User: A methionine sits among alanines and prolines at this site on the ATPase component of a Fretibacterium ABC-type nitrate/sulfonate/bicarbonate transport system. What does a nanobody need there?

Target: MRDVEVRGLSKSFGGRVLFRRLNLTFRAGEITVLAGENGVGKTTLLRMMLGLERPDSGEISGLPDARSALFQEDRLLPDLSAARNVALGCRRPPPREDVLRALDAVGLRESADVPARELSGGMARRAALVRALMAPGELVLLDEPFSGLDWVNLHRAAAFIRAARAGRTLIAVVHGVDAEAALGGRLLRLEPSGAAEGTG

Starting nanobody: QVQLVESGGGLVQAGGSLRLSCAASGSTSNAFSMGWYRQAPGKQREVVATSILSLITNYADSVKGRFTISRDNDKNTVDLQMNNLKPEDTADYYCRAYVLTSSGDFEEYWGQGTQVTVSS

Here is the predicted structure of the unmutated complex.
Amino acid sequence: MRDVEVRGLSKSFGGRVLFRRLNLTFRAGEITVLAGENGVGKTTLLRMMLGLERPDSGEISGLPDARSALFQEDRLLPDLSAARNVALGCRRPPPREDVLRALDAVGLRESADVPARELSGGMARRAALVRALMAPGELVLLDEPFSGLDWVNLHRAAAFIRAARAGRTLIAVVHGVDAEAALGGRLLRLEPSGAAEGTG
Amino acid sequence: QVQLVESGGGLVQAGGSLRLSCAASGSTSNAFSMGWYRQAPGKQREVVATSILSLITNYADSVKGRFTISRDNDKNTVDLQMNNLKPEDTADYYCRAYVLTSSGDFEEYWGQGTQVTVSS
Repeated sequence: MRDVEVRGLSKSFGGRVLFRRLNLTFRAGEITVLAGENGVGKTTLLRMMLGLERPDSGEISGLPDARSALFQEDRLLPDLSAARNVALGCRRPPPREDVLRALDAVGLRESADVPARELSGGMARRAALVRALMAPGELVLLDEPFSGLDWVNLHRAAAFIRAARAGRTLIAVVHGVDAEAALGGRLLRLEPSGAAEGTG
Repeated sequence: QVQLVESGGGLVQAGGSLRLSCAASGSTSNAFSMGWYRQAPGKQREVVATSILSLITNYADSVKGRFTISRDNDKNTVDLQMNNLKPEDTADYYCRAYVLTSSGDFEEYWGQGTQVTVSS
């Protein structure tokens, strides 16, 4: 996989300028933590990398065909168990024990057969994270993977991401000081009016 | 305490094949992640191939289509089949594992390495 490059990217919504000739580089095979204030466009940029939003001008190059995502919403199928939701994301029907071991890594092994609608917010988030990391894709895009997690589960999720990344390029959109530090990797801060500077 | 032992390295001519094997011992738990790294003289260690459970495999671009990682849960081993070897594949090859502990932490283990030399 090549570096993902954002070149001259511009976007406005209803006259509000979100990006004005934004330039960013996300290094292949690395973890990049994309930080910035709410409303600065982190989720919009991530959606563009998924092909779910189009820029007004500019381009994003280096995107692979196979991409995996964790969205802001957990998007679990509510009638299916945590284990069934994870299994549906896999390339092939997985062995059950492998699904249980993946859930165990985030502390959900004993909740594996609980329907998603009955999971707490933090449990649902961790199940959705496991599904995203166990899905096929050369690029992994995570939108606030630590949202709603207490300190213990935040660090557990961070350890899981590092262990399950498998050398893939990973871009995590985060908010807050603890989340910015949790994964390690390269910190990029997105500034208002679409300018961004690598920090690090 | 987990111990990783690599085998299968050696000297081979360009275009040849080798099969590396890594055996994990000293733990009742299967590794969560197993993979192969390499370090050429004067270069930093780089990822070659990784396997997360039976669910995810990933390869460096330089080895895609030529190398295949596989796991055997019964033997607690991970193998790397290396085909169509090139001189730039010459390196020390290291096995790595992440093992999930009962406390929810991951412990990282490395093997001692096995040398692969590809002559032109």

Reply: The structures and binding outcomes that address this are computational estimates, not measurements. Numbering runs sequentially along each chain rather than by an antibody scheme. Changed residues belong to the binder, and their partners to the target.

User: The first round changes Glu108 to Asp in CDR3, where it has no steady target contact. What happens?

Reply: The change is predicted to be beneficial, and this becomes the current lead. Asp108 makes no steady contact either, so the contacts don't explain the gain.

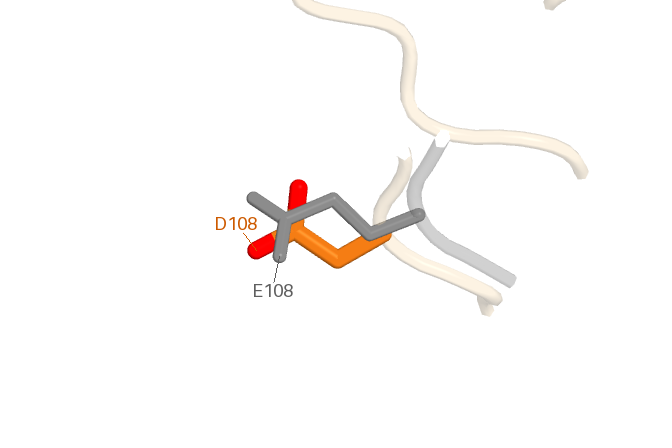
Glu108 to Asp, with old side chains gray, new ones orange and target residues blue, though none is near enough here. Here and below, any dashes link polar atoms that lie close in one sampled model; some don't hold up in repeat predictions, and the text doesn't count them.

User: What about Leu55 to Ile with Ile56 to Leu? In CDR2, Leu55 touches Pro94, Asp98 and Met134, and Ile56 touches Met134 and Ala135.

Reply: The modelled interaction gets stronger, and both carry forward. Ile55 adds Cys90, while Leu56 lies against Ala135 and Pro136. Rearranged branching may suit this nonpolar patch, though neither change is isolated.

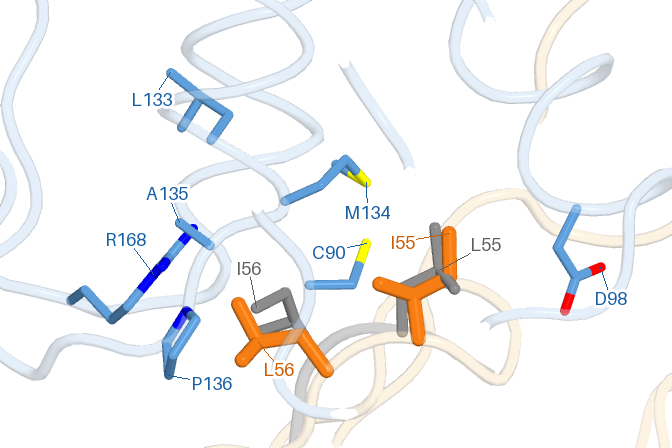
Leu55 to Ile and Ile56 to Leu near Cys90, Met134 and Pro136.

User: And Thr50 to Trp with Ser54 to Lys? These CDR2 side chains hydrogen-bond to the Ala166 backbone and Asp98, respectively.

Reply: The pair is predicted to be neutral, so the current lead stays. Both side-chain bonds go, suggesting they are replaceable. Trp50 still touches Ala166, and Lys54 retains a backbone bond to Asp98.

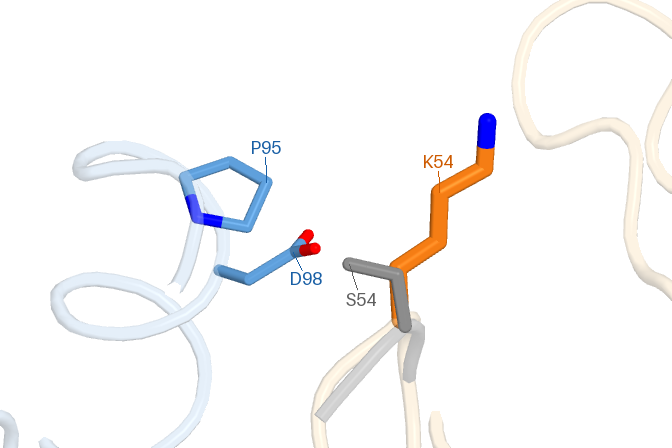
Ser54 to Lys beside Pro95 and Asp98.

User: Next come Phe32 to His, Leu53 to Gln, Leu100 to Met and Gly104 to His. CDR1's Phe32 covers Phe160 and nearby alanines, and CDR2's Leu53 meets Asp98, Arg101 and Ala102. In CDR3, Leu100 touches target Asp104 and Ala105, while Gly104 grazes Arg156.

Reply: Together they are expected to reduce affinity sharply. No reliable binding arrangement emerges. Putting polar groups on nonpolar surfaces may contribute.

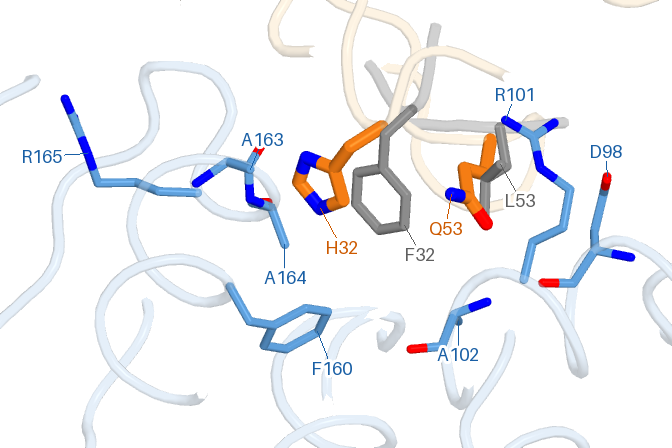
Phe32 to His and Leu53 to Gln, laid onto the earlier pose near Arg101 and Phe160.

User: How about Ser54 to Gly, where both backbone and side chain bond to Asp98?

Reply: That is predicted to be deleterious. Only the backbone bond remains, and binder Leu56 loses Pro136. Since lysine also lacked the side-chain bond, glycine's flexibility or missing bulk is the likelier cause.

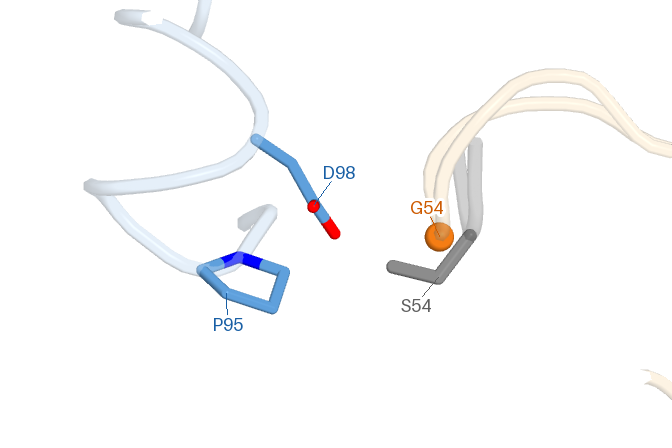
Ser54 to Gly beside Pro95 and Asp98.

User: Now take Ala31 to Leu, Ser54 to Leu, Asn58 to Val and Tyr98 to Leu. CDR1's Ala31 bonds through its backbone to Arg101, Ser54 bonds to Asp98, CDR2's Asn58 touches Arg168, and CDR3's Tyr98 touches Ala163.

Reply: This set is expected to enhance affinity and becomes the current lead. Leu54 rests against Pro95 and Asp98, Val58 adds Ala166, and Leu31 and Leu98 preserve their predecessors' contacts. Binder Leu56 reaches Met134, and framework Asn73 bonds to Asp98. Broader nonpolar coverage plausibly helps, but no single change can take credit.

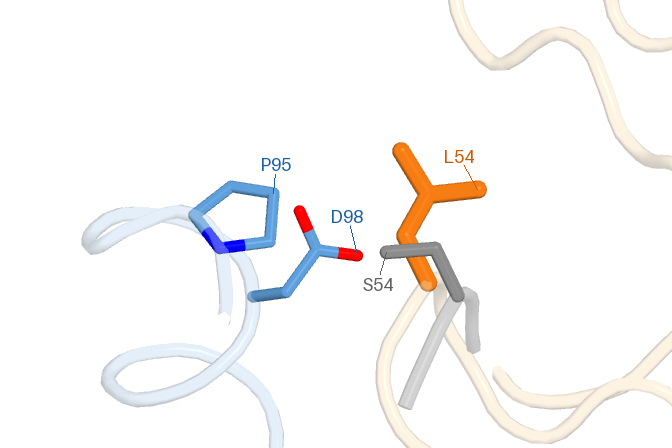
Ser54 to Leu beside Pro95 and Asp98.

User: Ile55 now sits against Cys90, Asp98 and Met134. What does Ile55 to Asn do?

Reply: The modelled interaction gets weaker. Asn55 merely brushes Arg92, and binder Leu54 and Asn73 lose their bonds to Asp98. A polar amide probably suits the cysteine and methionine surface poorly.

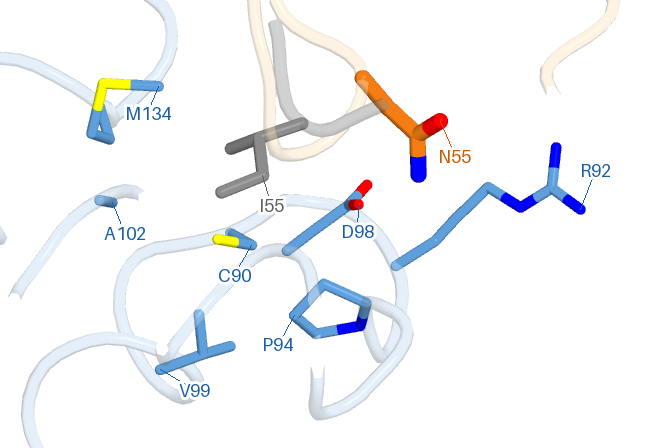
Ile55 to Asn near Cys90, Arg92 and Met134.

User: And Leu53 to Asn with Ile55 to Glu? Leu53 spans Asp98, Arg101 and Ala102, while Ile55 covers Cys90 and Met134.

Reply: The prediction is strongly deleterious. Asn53 keeps only Asp98, while Glu55 touches Pro94 and forms a salt bridge with Arg92. That charge pair apparently cannot repay the lost packing.

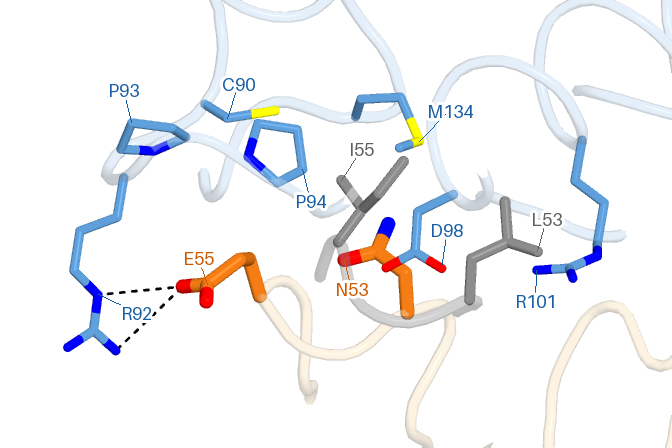
Ile55 to Glu and Leu53 to Asn near Arg92, Asp98 and Met134.

User: What of Phe32 to Met, Leu53 to Met, Leu100 to Val and Phe106 to Gly? Phe32 and CDR3's Phe106 share Phe160 and Ala163, Leu53 reaches Ala102, and Leu100 touches Asp104 and Ala105.

Reply: Affinity is expected to fall. Both methionines preserve their partners, Val100 trades Asp104 for Ala159, and Gly106 only skims Ala159. Losing the ring at 106 is a plausible, unisolated cause.

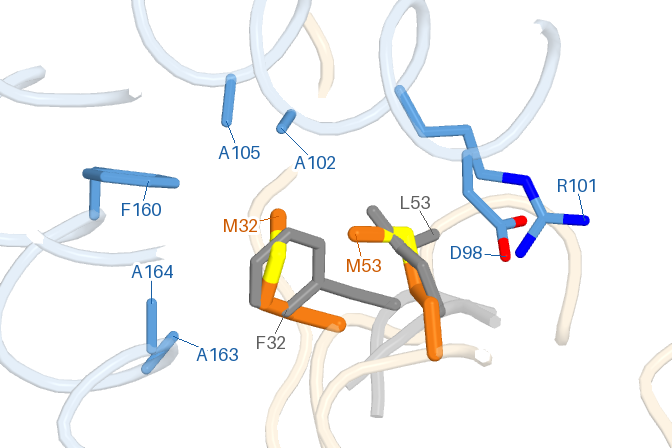
Phe32 to Met and Leu53 to Met near Arg101, Ala102 and Phe160.

User: Consider Ile55 to Ser, Val58 to Trp, Leu98 to Ile and Ser103 to Gln. Ile55 touches Cys90 and Met134, Val58 meets Ala166 and Arg168, Leu98 meets Ala163, and CDR3's Ser103 grazes Arg156.

Reply: The modelled interaction gets much weaker. Trp58 gains Gly167 and a bond to Ala166's backbone, but Ser55 and Ile98 hardly reach the target, and Gln103 has no steady partner. Binder Ile52 also leaves Met134, so uncovering that methionine may matter.

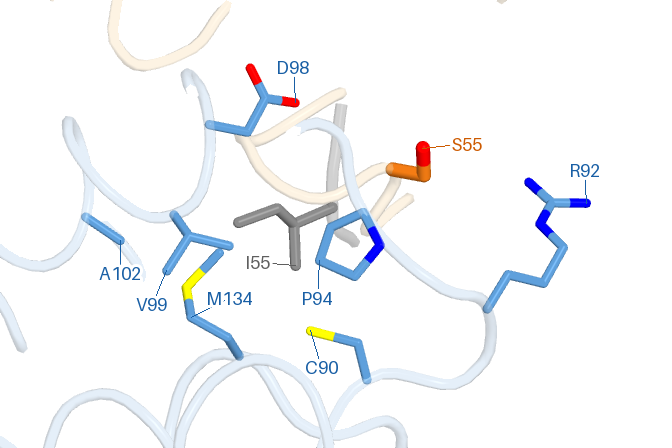
Ile55 to Ser near Cys90, Asp98 and Met134.

User: Leu100 lies against Asp104 and Ala105. How does Leu100 to Phe fare?

Reply: It is predicted to be neutral, and leucine stays. The ring meets the same partners, suggesting spare room that offers nothing extra.

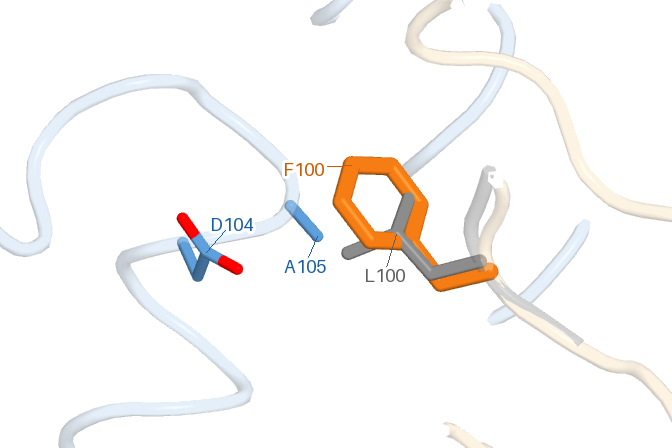
Leu100 to Phe beside Asp104 and Ala105.

User: What about Leu53 to Lys, against Asp98, Arg101 and Ala102?

Reply: This is expected to reduce affinity. Lys53 loses Ala102 and forms no salt bridge with Asp98. Its charge may be unwelcome beside Arg101, and it probably packs less snugly.

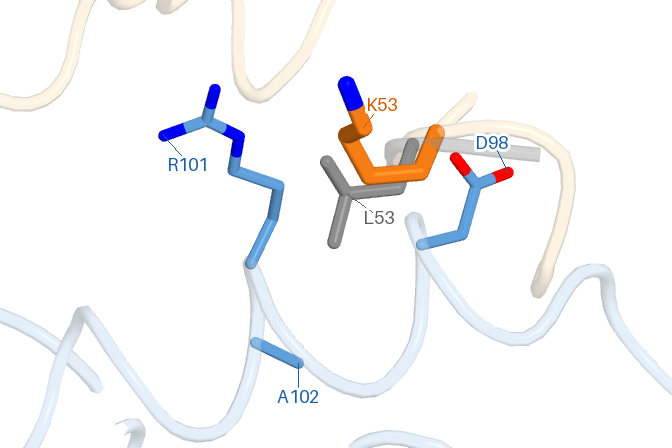
Leu53 to Lys beside Asp98, Arg101 and Ala102.

User: And Thr57 to Lys, at a CDR2 position without a steady partner?

Reply: The modelled interaction is essentially unchanged, and the current lead stands. Lys57 also finds no partner, so it probably faces solvent.

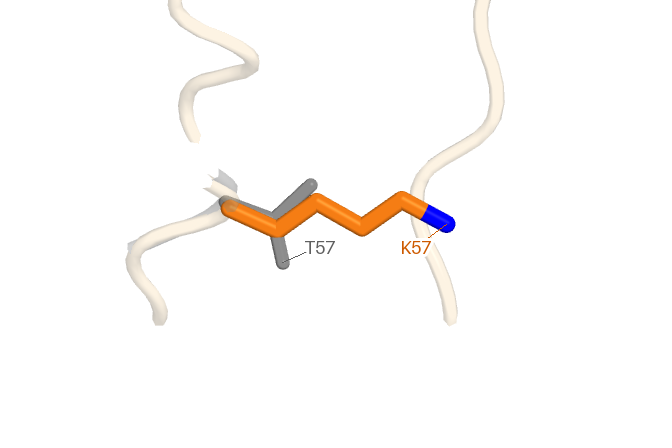
Thr57 to Lys, with no target residue near enough to draw.

User: Next are Leu53 to Arg, Leu56 to Ser, Ser102 to Ala and Phe106 to Tyr. Leu53 touches Arg101 and its neighbours, Leu56 touches Met134, CDR3's Ser102 has no steady contact, and Phe106 covers Ala159, Phe160 and Ala163.

Reply: A large loss of affinity is predicted. The complex has no dependable pose, so added charge at 53 and lost packing at 56 are only suspects.

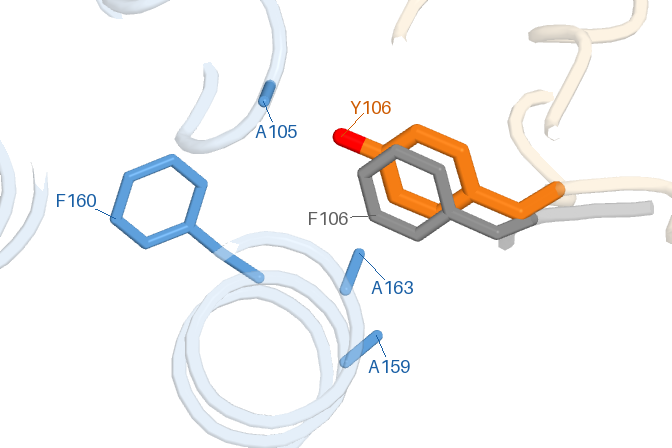
Phe106 to Tyr, laid onto the earlier pose near Ala159, Phe160 and Ala163.

User: How about Leu54 to Tyr with Leu56 to Ala? The former rests on Pro95 and Asp98, the latter on Met134.

Reply: The pair is predicted to be deleterious. Tyr54 keeps Pro95 and the backbone bond but stops packing against Asp98, while Ala56 scarcely reaches Met134. Either loss could be responsible.

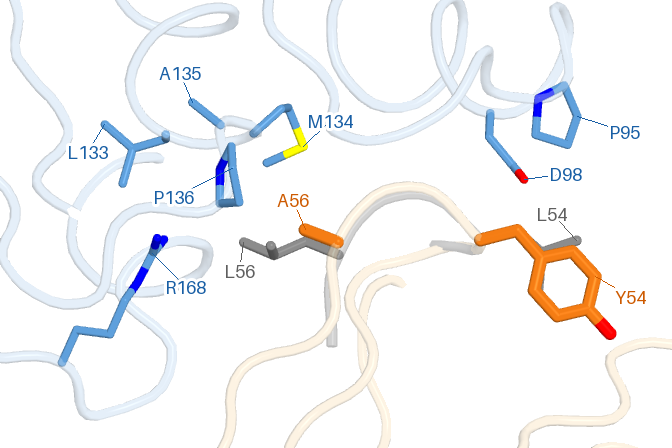
Leu54 to Tyr and Leu56 to Ala near Pro95, Asp98 and Met134.

User: Then Thr50 to Tyr, Leu53 to Trp, Leu56 to Val and Val58 to Asp? Thr50 and Val58 share Ala166, Leu53 reaches Ala102, and Leu56 touches Met134.

Reply: Modelled binding weakens greatly. With no trustworthy arrangement to inspect, crowding at 53 or charge against Ala166 remains conjecture.

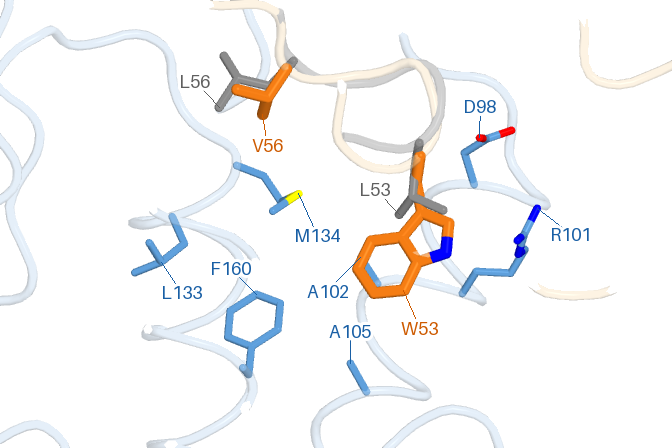
Leu53 to Trp and Leu56 to Val, laid onto the earlier pose near Arg101 and Met134.

User: What about Ser29 to Thr, Leu53 to Tyr, Leu56 to Pro and Phe106 to Val? CDR1's Ser29 grazes Arg101, Leu53 reaches Ala102, Leu56 touches Met134, and Phe106 covers Phe160.

Reply: These are expected to reduce affinity severely. Thr29 and Pro56 have no steady partners, Tyr53 loses Ala102, and Val106 loses Phe160. Packing seems to erode across the site.

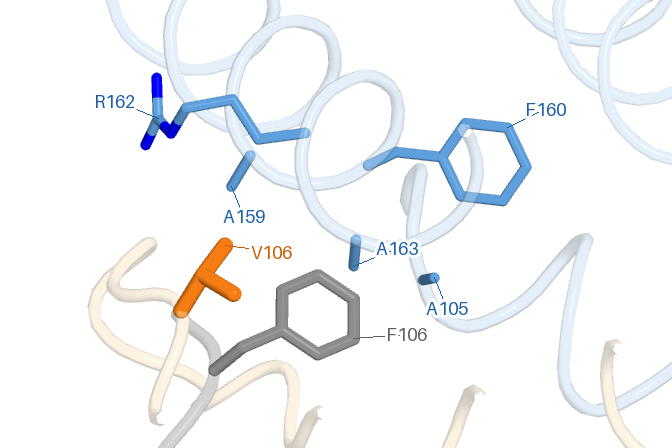
Phe106 to Val near Ala159, Phe160 and Ala163.

User: And Leu56 to Trp with Leu100 to Phe? Leu56 meets Met134, and Leu100 meets Asp104 and Ala105.

Reply: The modelled interaction gets weaker. Phe100 keeps its partners, while Trp56 leaves Met134 for Pro136 and Arg168. Phe100 alone was predicted to be neutral, so the bulky tryptophan is the likelier cause.

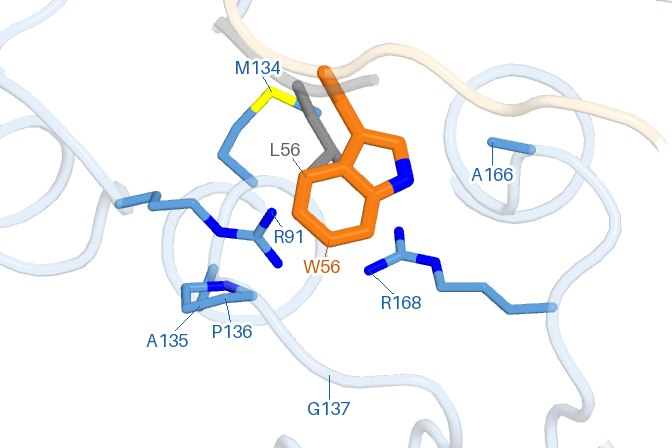
Leu56 to Trp near Met134, Pro136 and Arg168.

User: Which design comes out best overall?

Reply: The one from round six, with a confidently modelled interface and far stronger predicted binding than the start. It carries Ala31 to Leu, Ser54 to Leu, Leu55 to Ile, Ile56 to Leu, Asn58 to Val, Tyr98 to Leu and Glu108 to Asp.

Final nanobody: QVQLVESGGGLVQAGGSLRLSCAASGSTSNLFSMGWYRQAPGKQREVVATSILLILTVYADSVKGRFTISRDNDKNTVDLQMNNLKPEDTADYYCRALVLTSSGDFEDYWGQGTQVTVSS

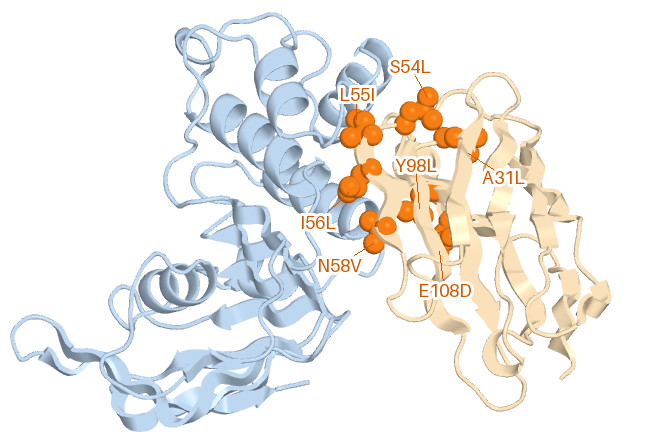
The final complex, with the target pale blue, the binder pale orange and changed side chains as orange spheres.

User: So what does this target want?

Reply: The predictions favor medium-sized aliphatic side chains along CDR2. Binder Ile52, Ile55 and Leu56 gather around target Met134, Leu53 reaches Ala102, Leu54 covers Pro95, and Val58 meets Ala166. Binder Phe32 and Phe106 cover target Phe160 and Ala163, though neither was changed alone. Polar support includes bonds from the binder's Leu54 backbone and Asn73 to target Asp98, and a salt bridge from binder Lys64 to target Glu138.

Binder position 100 accepts leucine or phenylalanine, and 57 tolerates lysine. The predictions argue against glycine at 54, polar or charged residues at 53 and 55, and probably much smaller or larger side chains at 56.